The target is RaiA, a ribosome-associated translation inhibitor from Cellvibrionales. Its binding site is a mostly helical surface that mixes basic side chains with small, polar and hydrophobic ones.

Target sequence, possibly one domain of the protein: MKLNLSGHHVEITDALREAAEQKFSGIKTRYPDLQDISLILTVERNEQSVEASTIYLGHTVAVNAGNGDMYTALASAASKLNAALGHRKGSCNAGRHRKPEPIPIELPEEEPVYTTAS

Starting design, a 71-residue minibinder: GFRRDLVRALSRATTEKQVLAVSNRFDAIVWAMMDEAGDDGDMDYLNSLMEFINQEQGPTMQRVRAEAAAQ

Predicted complex (target, then binder):
């Protein structure tokens, strides 16, 4: 699997590439079927963002993460991509229900009366 | 616990490189848990740990930048 980085108004330094490689290394291990992960790093005036995309099981999976710091945006994009891939892996395994949340009818909701400090 | 240890380690970081090193170390712990659990693991919980690392990394990076500028 290959990590492709493209920058918009940001230079892709070796440090930035290494950080991206480390943050996406776990996805490479958990999803060995992925061929490429494409990262588009964009710097705007007050926003640094990462779009991460790949093709998983014939479908494009894309996520976006923004932050005031590019390294944090990279980490957030990796976390979001991992979650998105996990959801699609579950859909591919239709009929497996690891968390059947509607089976217990009880909702963990409480009435919004958290003003008891009065 | 994992969350308390992460926050403690990040609070000791004084440079951007140290913040990234701490975040990467804890990230590797979560990935090792995912590998050990395999497909049967609690991915929602493990993903929440990764998200927690990201939520703490951002403000910590801003703090160390501000501290470096004050030195």
């Amino acid at each position: 699997m290959k990590l492709n980085l493209s920058g918009h108004h940001v230079e892709i330094t070796d440090a930035l590439r290494e950080a991206a490689e480390q943050k996406f290394s776990g996805i490479k291990t958990r999803y060995p079927d992925l061929q490429d992960i494409s990262l588009i790093l964009t710097v705007e005036r007050n926003e640094q963002s990462v779009e991460a995309s790949t093709i998983y099981l014939g479908h494009t999976v894309a996520v976006n993460a923004g932050n005031g710091d590019m390294y944090t945006a990279l980490a957030s994009a990796a976390s979001k991509l991992n979650a998105a891939l996990g959801h699609r892996k579950g859909s591919c395994n239709a009929g497996r229900h690891r968390k059947p949340e509607p089976i217990p009818i009880e909702l963990p909701e409480e009435e919004p009366v958290y003003t008891t400090a009065s | 616990g994992f969350r308390r240890d992460l926050v403690r380690a990040l609070s000791r970081a004084t440079t951007e490189k140290q913040v990234l090193a701490v975040s990467n170390r804890f990230d590797a712990i979560v990935w090792a848990m995912m590998d050990e659990a395999g497909d049967d693991g609690d991915m929602d919980y493990l993903n929440s740990l990764m998200e927690f690392i990201n939520q703490e990394q951002g403000p910590t990076m801003q703090r160390v930048r501000a501290e470096a500028a004050a030195q």

All structures and binding effects here are computed rather than measured.

At the start, binder helix 2 lies against target Q22, K23, G26, I27, R30, Y71 and N82. The following loop reaches target R30 and K89, and helix 3 meets target R30, D69, T72, A75 and N82. Each mutant is made from, and compared with, the incumbent, meaning the best design so far.

## Mutant 1: M50E/M61R

Following M50E/M61R, the predicted complex is far less stable. In the incumbent's helix 3, M50 grazes target S79 and M61 rests on target D69. Charge may suit these spots less than methionine does, but the mutant has no reliable pose, and neither substitution can be blamed alone.

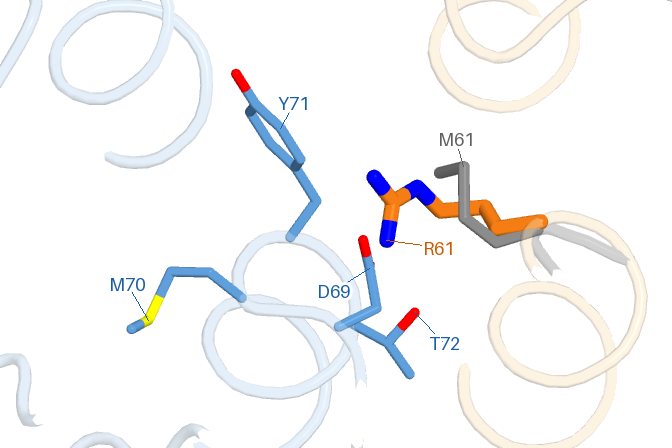
M61R laid onto the earlier pose near target D69, Y71 and T72, with the old side chain gray, the new one orange and target residues blue. Only one of the repeated predictions is pictured each time, with dashes for its possible hydrogen bonds; a bond that most other predictions lack is treated as absent in the text.

## Mutant 2: Q57I

The predicted effect of Q57I is weaker binding. Binder Q57, in helix 3, hydrogen-bonds to target T72. Isoleucine's side chain cannot do so, which plausibly explains the loss, although the mutant's placement is uncertain.

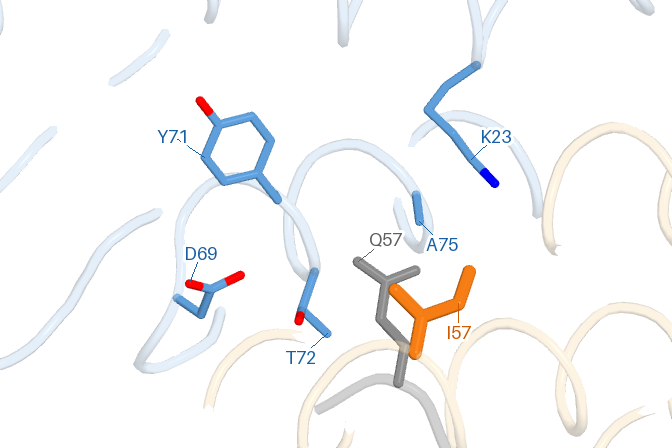
Q57I near target Y71, T72 and A75.

## Mutant 3: D27Y/D42G

In brief, the prediction for D27Y/D42G is far worse. Binder D27, in helix 2, brushes target K23, while loop residue D42 has no lasting contact. Removing acids near a basic surface may be costly, but the mutant cannot be placed confidently.

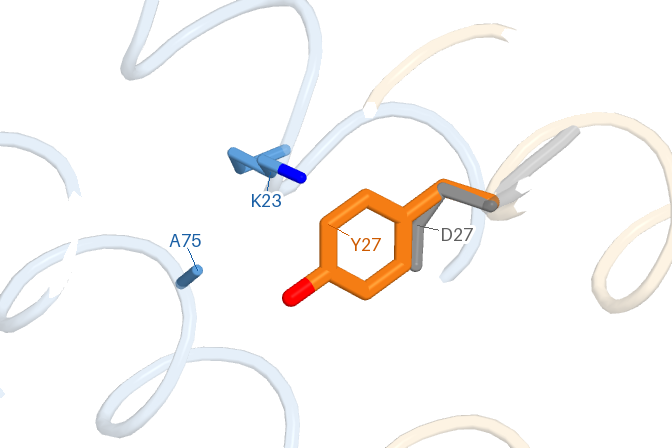
D27Y laid onto the earlier pose near target K23 and A75.

## Mutant 4: I53K

After I53K, the binder shows a large gain in predicted affinity and becomes the incumbent. Binder I53, in helix 3, has no regular contact, and K53 sits near the like charge of target K23, which ordinarily repels. However, the pose shifts, and binder S23 and N54 gain hydrogen bonds to target K23 and S79, respectively. The benefit may come from this repositioning.

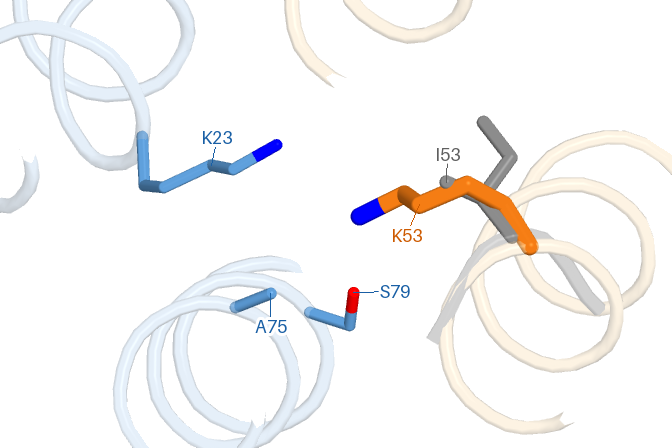
I53K near target K23, A75 and S79, with the old binder laid onto the new pose.

## Mutant 5: M43E

Following M43E, the modelled complex is about equally stable, so the incumbent stays. This helix 3 position trades packing against target R30 for a salt bridge to it. The pose moves and binder M34 loses its backbone hydrogen bond to that arginine, perhaps cancelling the gain.

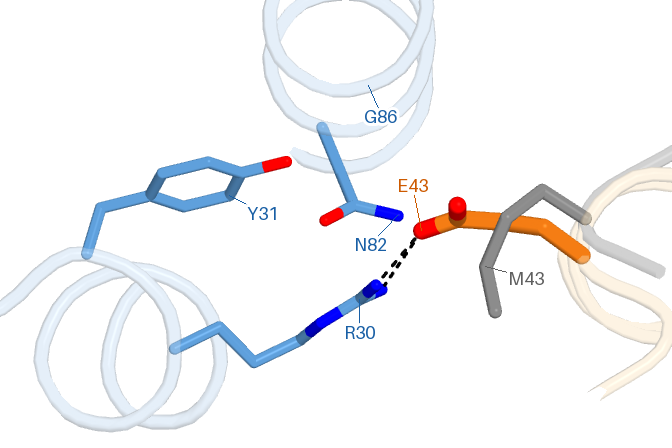
M43E near target R30, Y31 and N82.

## Mutant 6: N54D

The expected effect of N54D is much weaker binding. Binder N54, in helix 3, packs against target A75 and hydrogen-bonds to its backbone and to target S79. Aspartate keeps the shape but replaces a hydrogen-bond donor with a charge, a likely mismatch here. No dependable pose emerges.

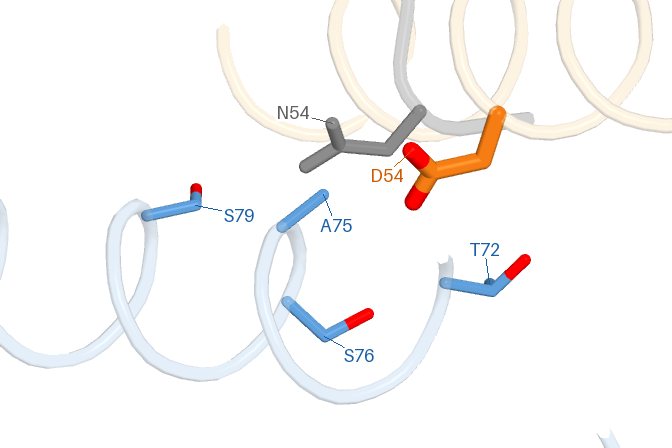
N54D near target A75, S76 and S79.

## Mutant 7: L46P

In a word, the prediction for L46P is better, and it is carried forward. Neither residue at this helix 3 position steadily touches the target. The pose shifts, with binder N24 gaining packing against target Q22 and binder M34 losing its backbone hydrogen bond to target R30. Proline may reshape the early part of the helix, but the contacts do not explain the gain.

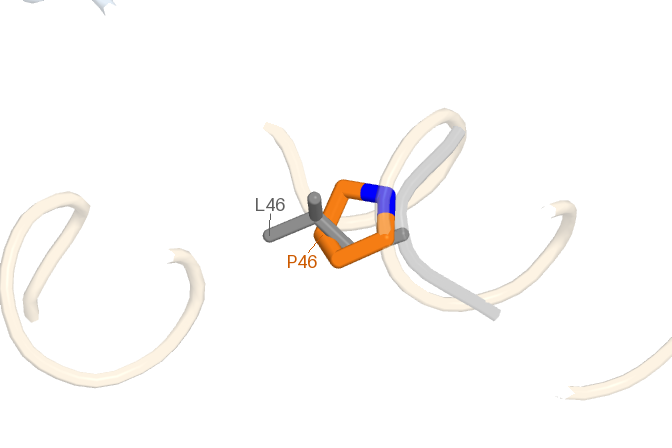
L46P, with the old binder laid onto the new pose and no target residue close enough to draw.

## Mutant 8: G1R/R4Q

After G1R/R4Q, the binder loses predicted affinity relative to the incumbent. Its terminal G1 skims target E110 and E111, whereas R1 holds no contact, despite its complementary charge. Position 4, in helix 1, has no steady contact either way. These small differences leave the loss unexplained.

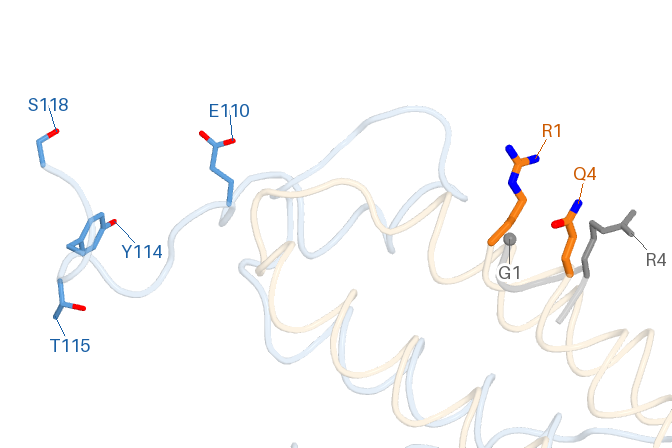
G1R/R4Q with target E110, Y114, T115 and S118.

## Mutant 9: M43E

Following M43E, now alongside P46, the predicted complex is about as stable as the incumbent, which stays. A faint contact with target R30 becomes a salt bridge, and in the shifted pose binder W31 gains packing against target I27, R30 and N82. The cost of stripping water from glutamate may offset these additions.

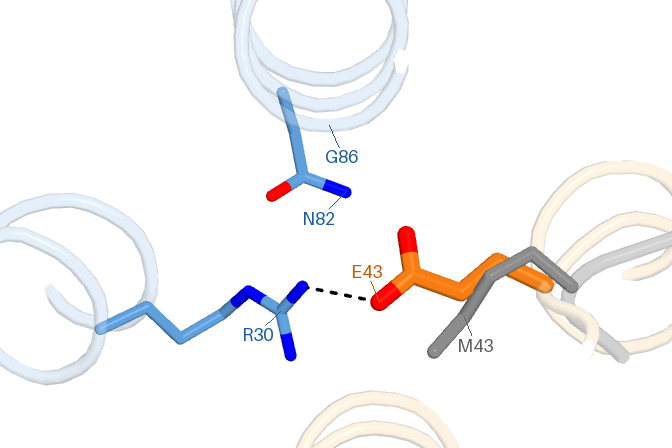
M43E near target R30, N82 and G86.

## Mutant 10: N54D

The computed effect of N54D on this incumbent is again much weaker binding. Binder N54 rests on target A75 and hydrogen-bonds to target S79, while the mutant has no trustworthy pose. The backbone bond to target A75 is not evident beforehand, so its loss is unlikely to be the whole explanation.

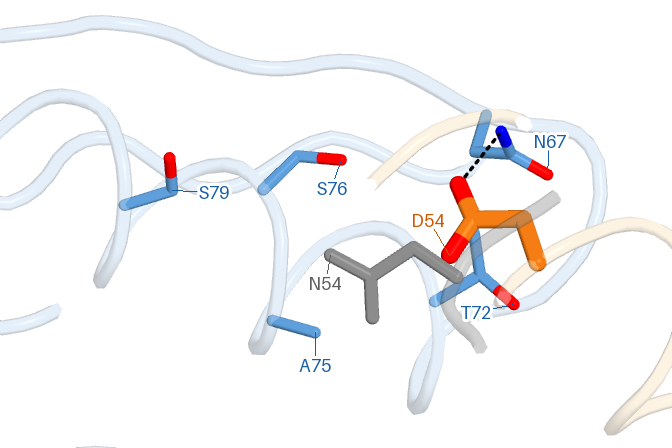
N54D near target N67, A75 and S79.

## Mutant 11: M43E/M50F

Summed up, M43E/M50F is predicted to be better, and both substitutions are kept. Binder E43 turns a light touch on target R30 into a salt bridge, and F50 packs against target S79, which methionine only grazes. The pose shifts, and binder W31 gains packing against target I27, R30 and N82. M43E alone gives the same bridge and W31 contacts without a gain, so the difference points to M50F, at least alongside E43. Its rigid ring may cover the small serine more fully.

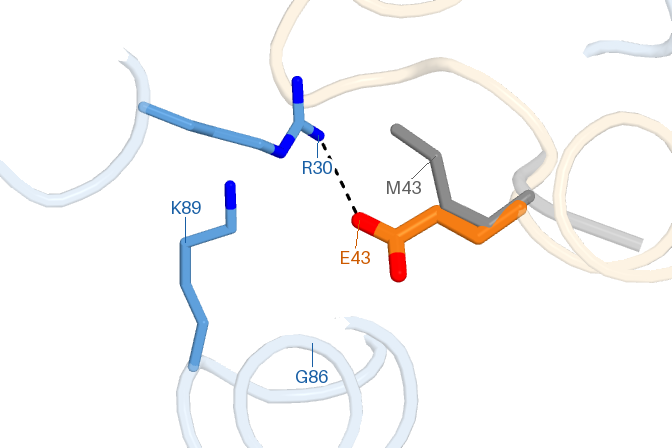
M43E near target R30, G86 and K89, with the old binder laid onto the new pose.

## Mutant 12: N54D

After N54D, the binder once more shows a large loss in predicted affinity. The incumbent's N54 still engages target A75 and S79, and the mutant cannot be positioned reliably. The new packing by binder F50, one turn away, apparently cannot make up for losing the neutral amide.

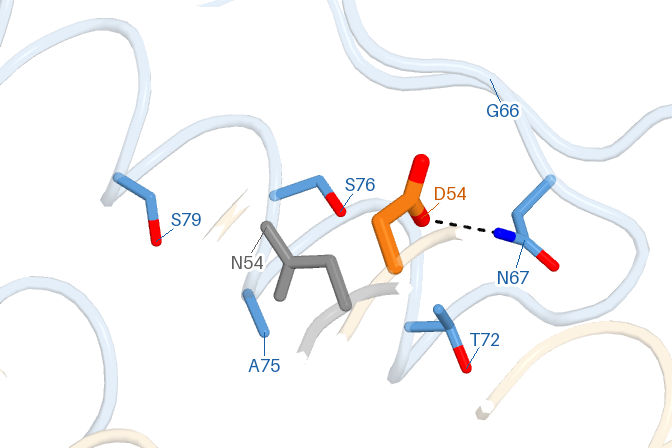
N54D near target T72, A75, S76 and S79.

## Mutant 13: A13V/P59L

Following A13V/P59L, the modelled complex is more stable, and this mutant becomes the incumbent. Neither loop position 13 nor helix 3 position 59 holds a target contact, before or after. The pose shifts and binder R65 loses its salt bridge to target D69, so contacts do not account for the gain. Replacing proline may regularize helix 3, but neither substitution is tested alone.

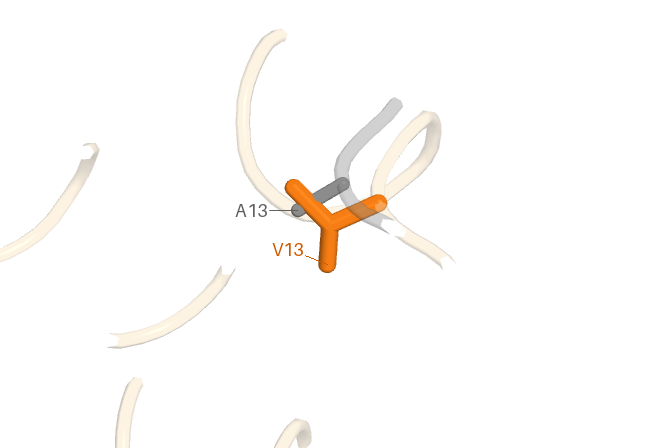
A13V, with no target residue close enough to draw.

## Mutant 14: D27E/M61R

The predicted effect of D27E/M61R is much weaker binding. In the incumbent, D27 forms a salt bridge with target K23, and M61 lies against target D69 and Y71. Glutamate's extra length could spoil the bridge, or arginine could disrupt the packing, but the mutant's pose is uncertain. M61R also appears in mutant 1, making it suspect without isolating it.

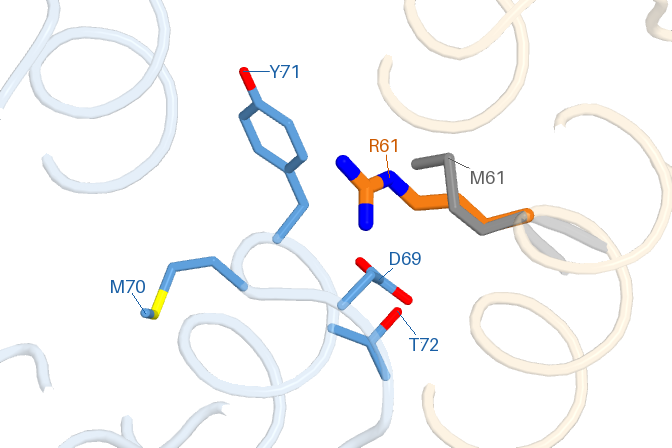
M61R laid onto the earlier pose near target D69, M70 and Y71.

## Mutant 15: N24S/R65Y

Put briefly, N24S/R65Y is computed to be far worse. Binder N24, in helix 2, packs against target Q22 and hydrogen-bonds to target K23. Binder R65, in helix 3, only skims target G68, D69 and Y71. Serine may be too short or tyrosine awkward to accommodate; no convincing pose is available to tell.

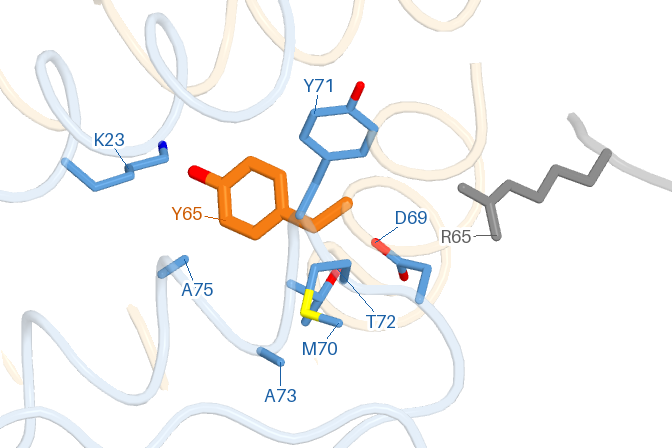
R65Y laid onto the earlier pose near target D69, Y71 and T72.

## Mutant 16: L20I/S23Q

After L20I/S23Q, predicted affinity falls far below the incumbent's. Both helix 2 positions keep their partners: I20 packs against target Y71, and Q23 hydrogen-bonds to target K23. Elsewhere, binder M34 loses its packing against target R30, and binder N54 its hydrogen bond to target S79. Altered branching or length may therefore disturb the fit at a distance.

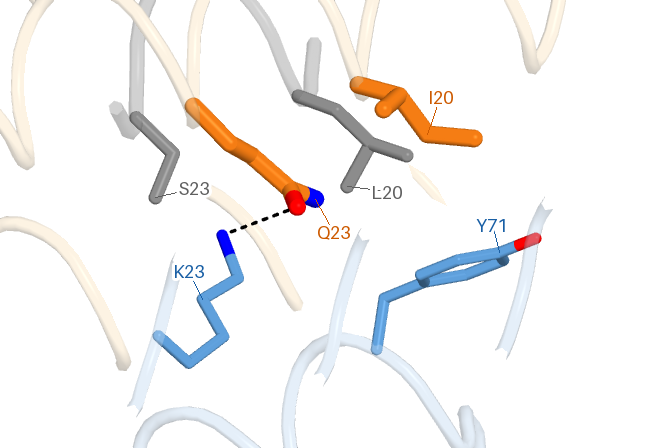
L20I/S23Q near target K23 and Y71.

## Mutant 17: M34Q

Following M34Q, the computed complex is far less stable. Glutamine at this helix 2 position keeps methionine's packing against target R30 and adds a hydrogen bond to target N82. As the pose shifts, binder Q57 also bonds to the backbone of target Y71. These gains do not explain the loss, though partly burying a polar amide may cost more than its bonds return.

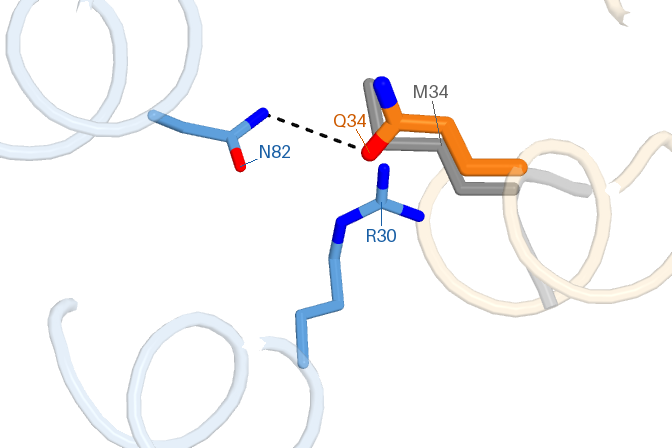
M34Q near target R30 and N82.

## The resulting design

The best design is mutant 13, which carries A13V/M43E/L46P/M50F/I53K/P59L. It is predicted to bind far better than the starting design, with a confidently modelled interface.

Final sequence: GFRRDLVRALSRVTTEKQVLAVSNRFDAIVWAMMDEAGDDGDEDYPNSLFEFKNQEQGLTMQRVRAEAAAQ

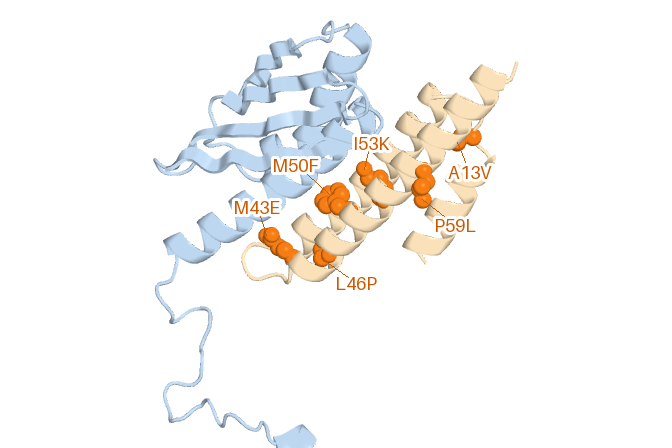
The whole final complex, with the target pale blue, the binder pale orange and side chains that differ from the start as orange spheres.

## What this target wants

The predictions favor hydrophobic packing bordered by well-fitted polar groups. Binder L20 and M61 cover target Y71, W31 lies across target G26, I27, R30 and N82, M34 meets target R30, and aromatic F50 covers target S79. Binder acids D27, D39 and E43 pair with target K23, K89 and R30, respectively, although E43 alone brings no predicted gain.

Neutral hydrogen-bonding side chains complete the interface: binder S23 and N24 facing target K23, N54 facing target A75 and S79, and Q57 facing target T72. Lysine at binder position 53, proline at 46 and the V13/L59 pair are also favored, probably through their effects on the pose.

The predictions argue most directly against aspartate at binder position 54, glutamine at 34 and, less strongly, isoleucine at 57. Arginine at 61 and changes at 20, 23, 24 and 27 warrant caution, though they are tested only in pairs. An added salt bridge or hydrogen bond is not enough by itself to improve predicted binding to this target.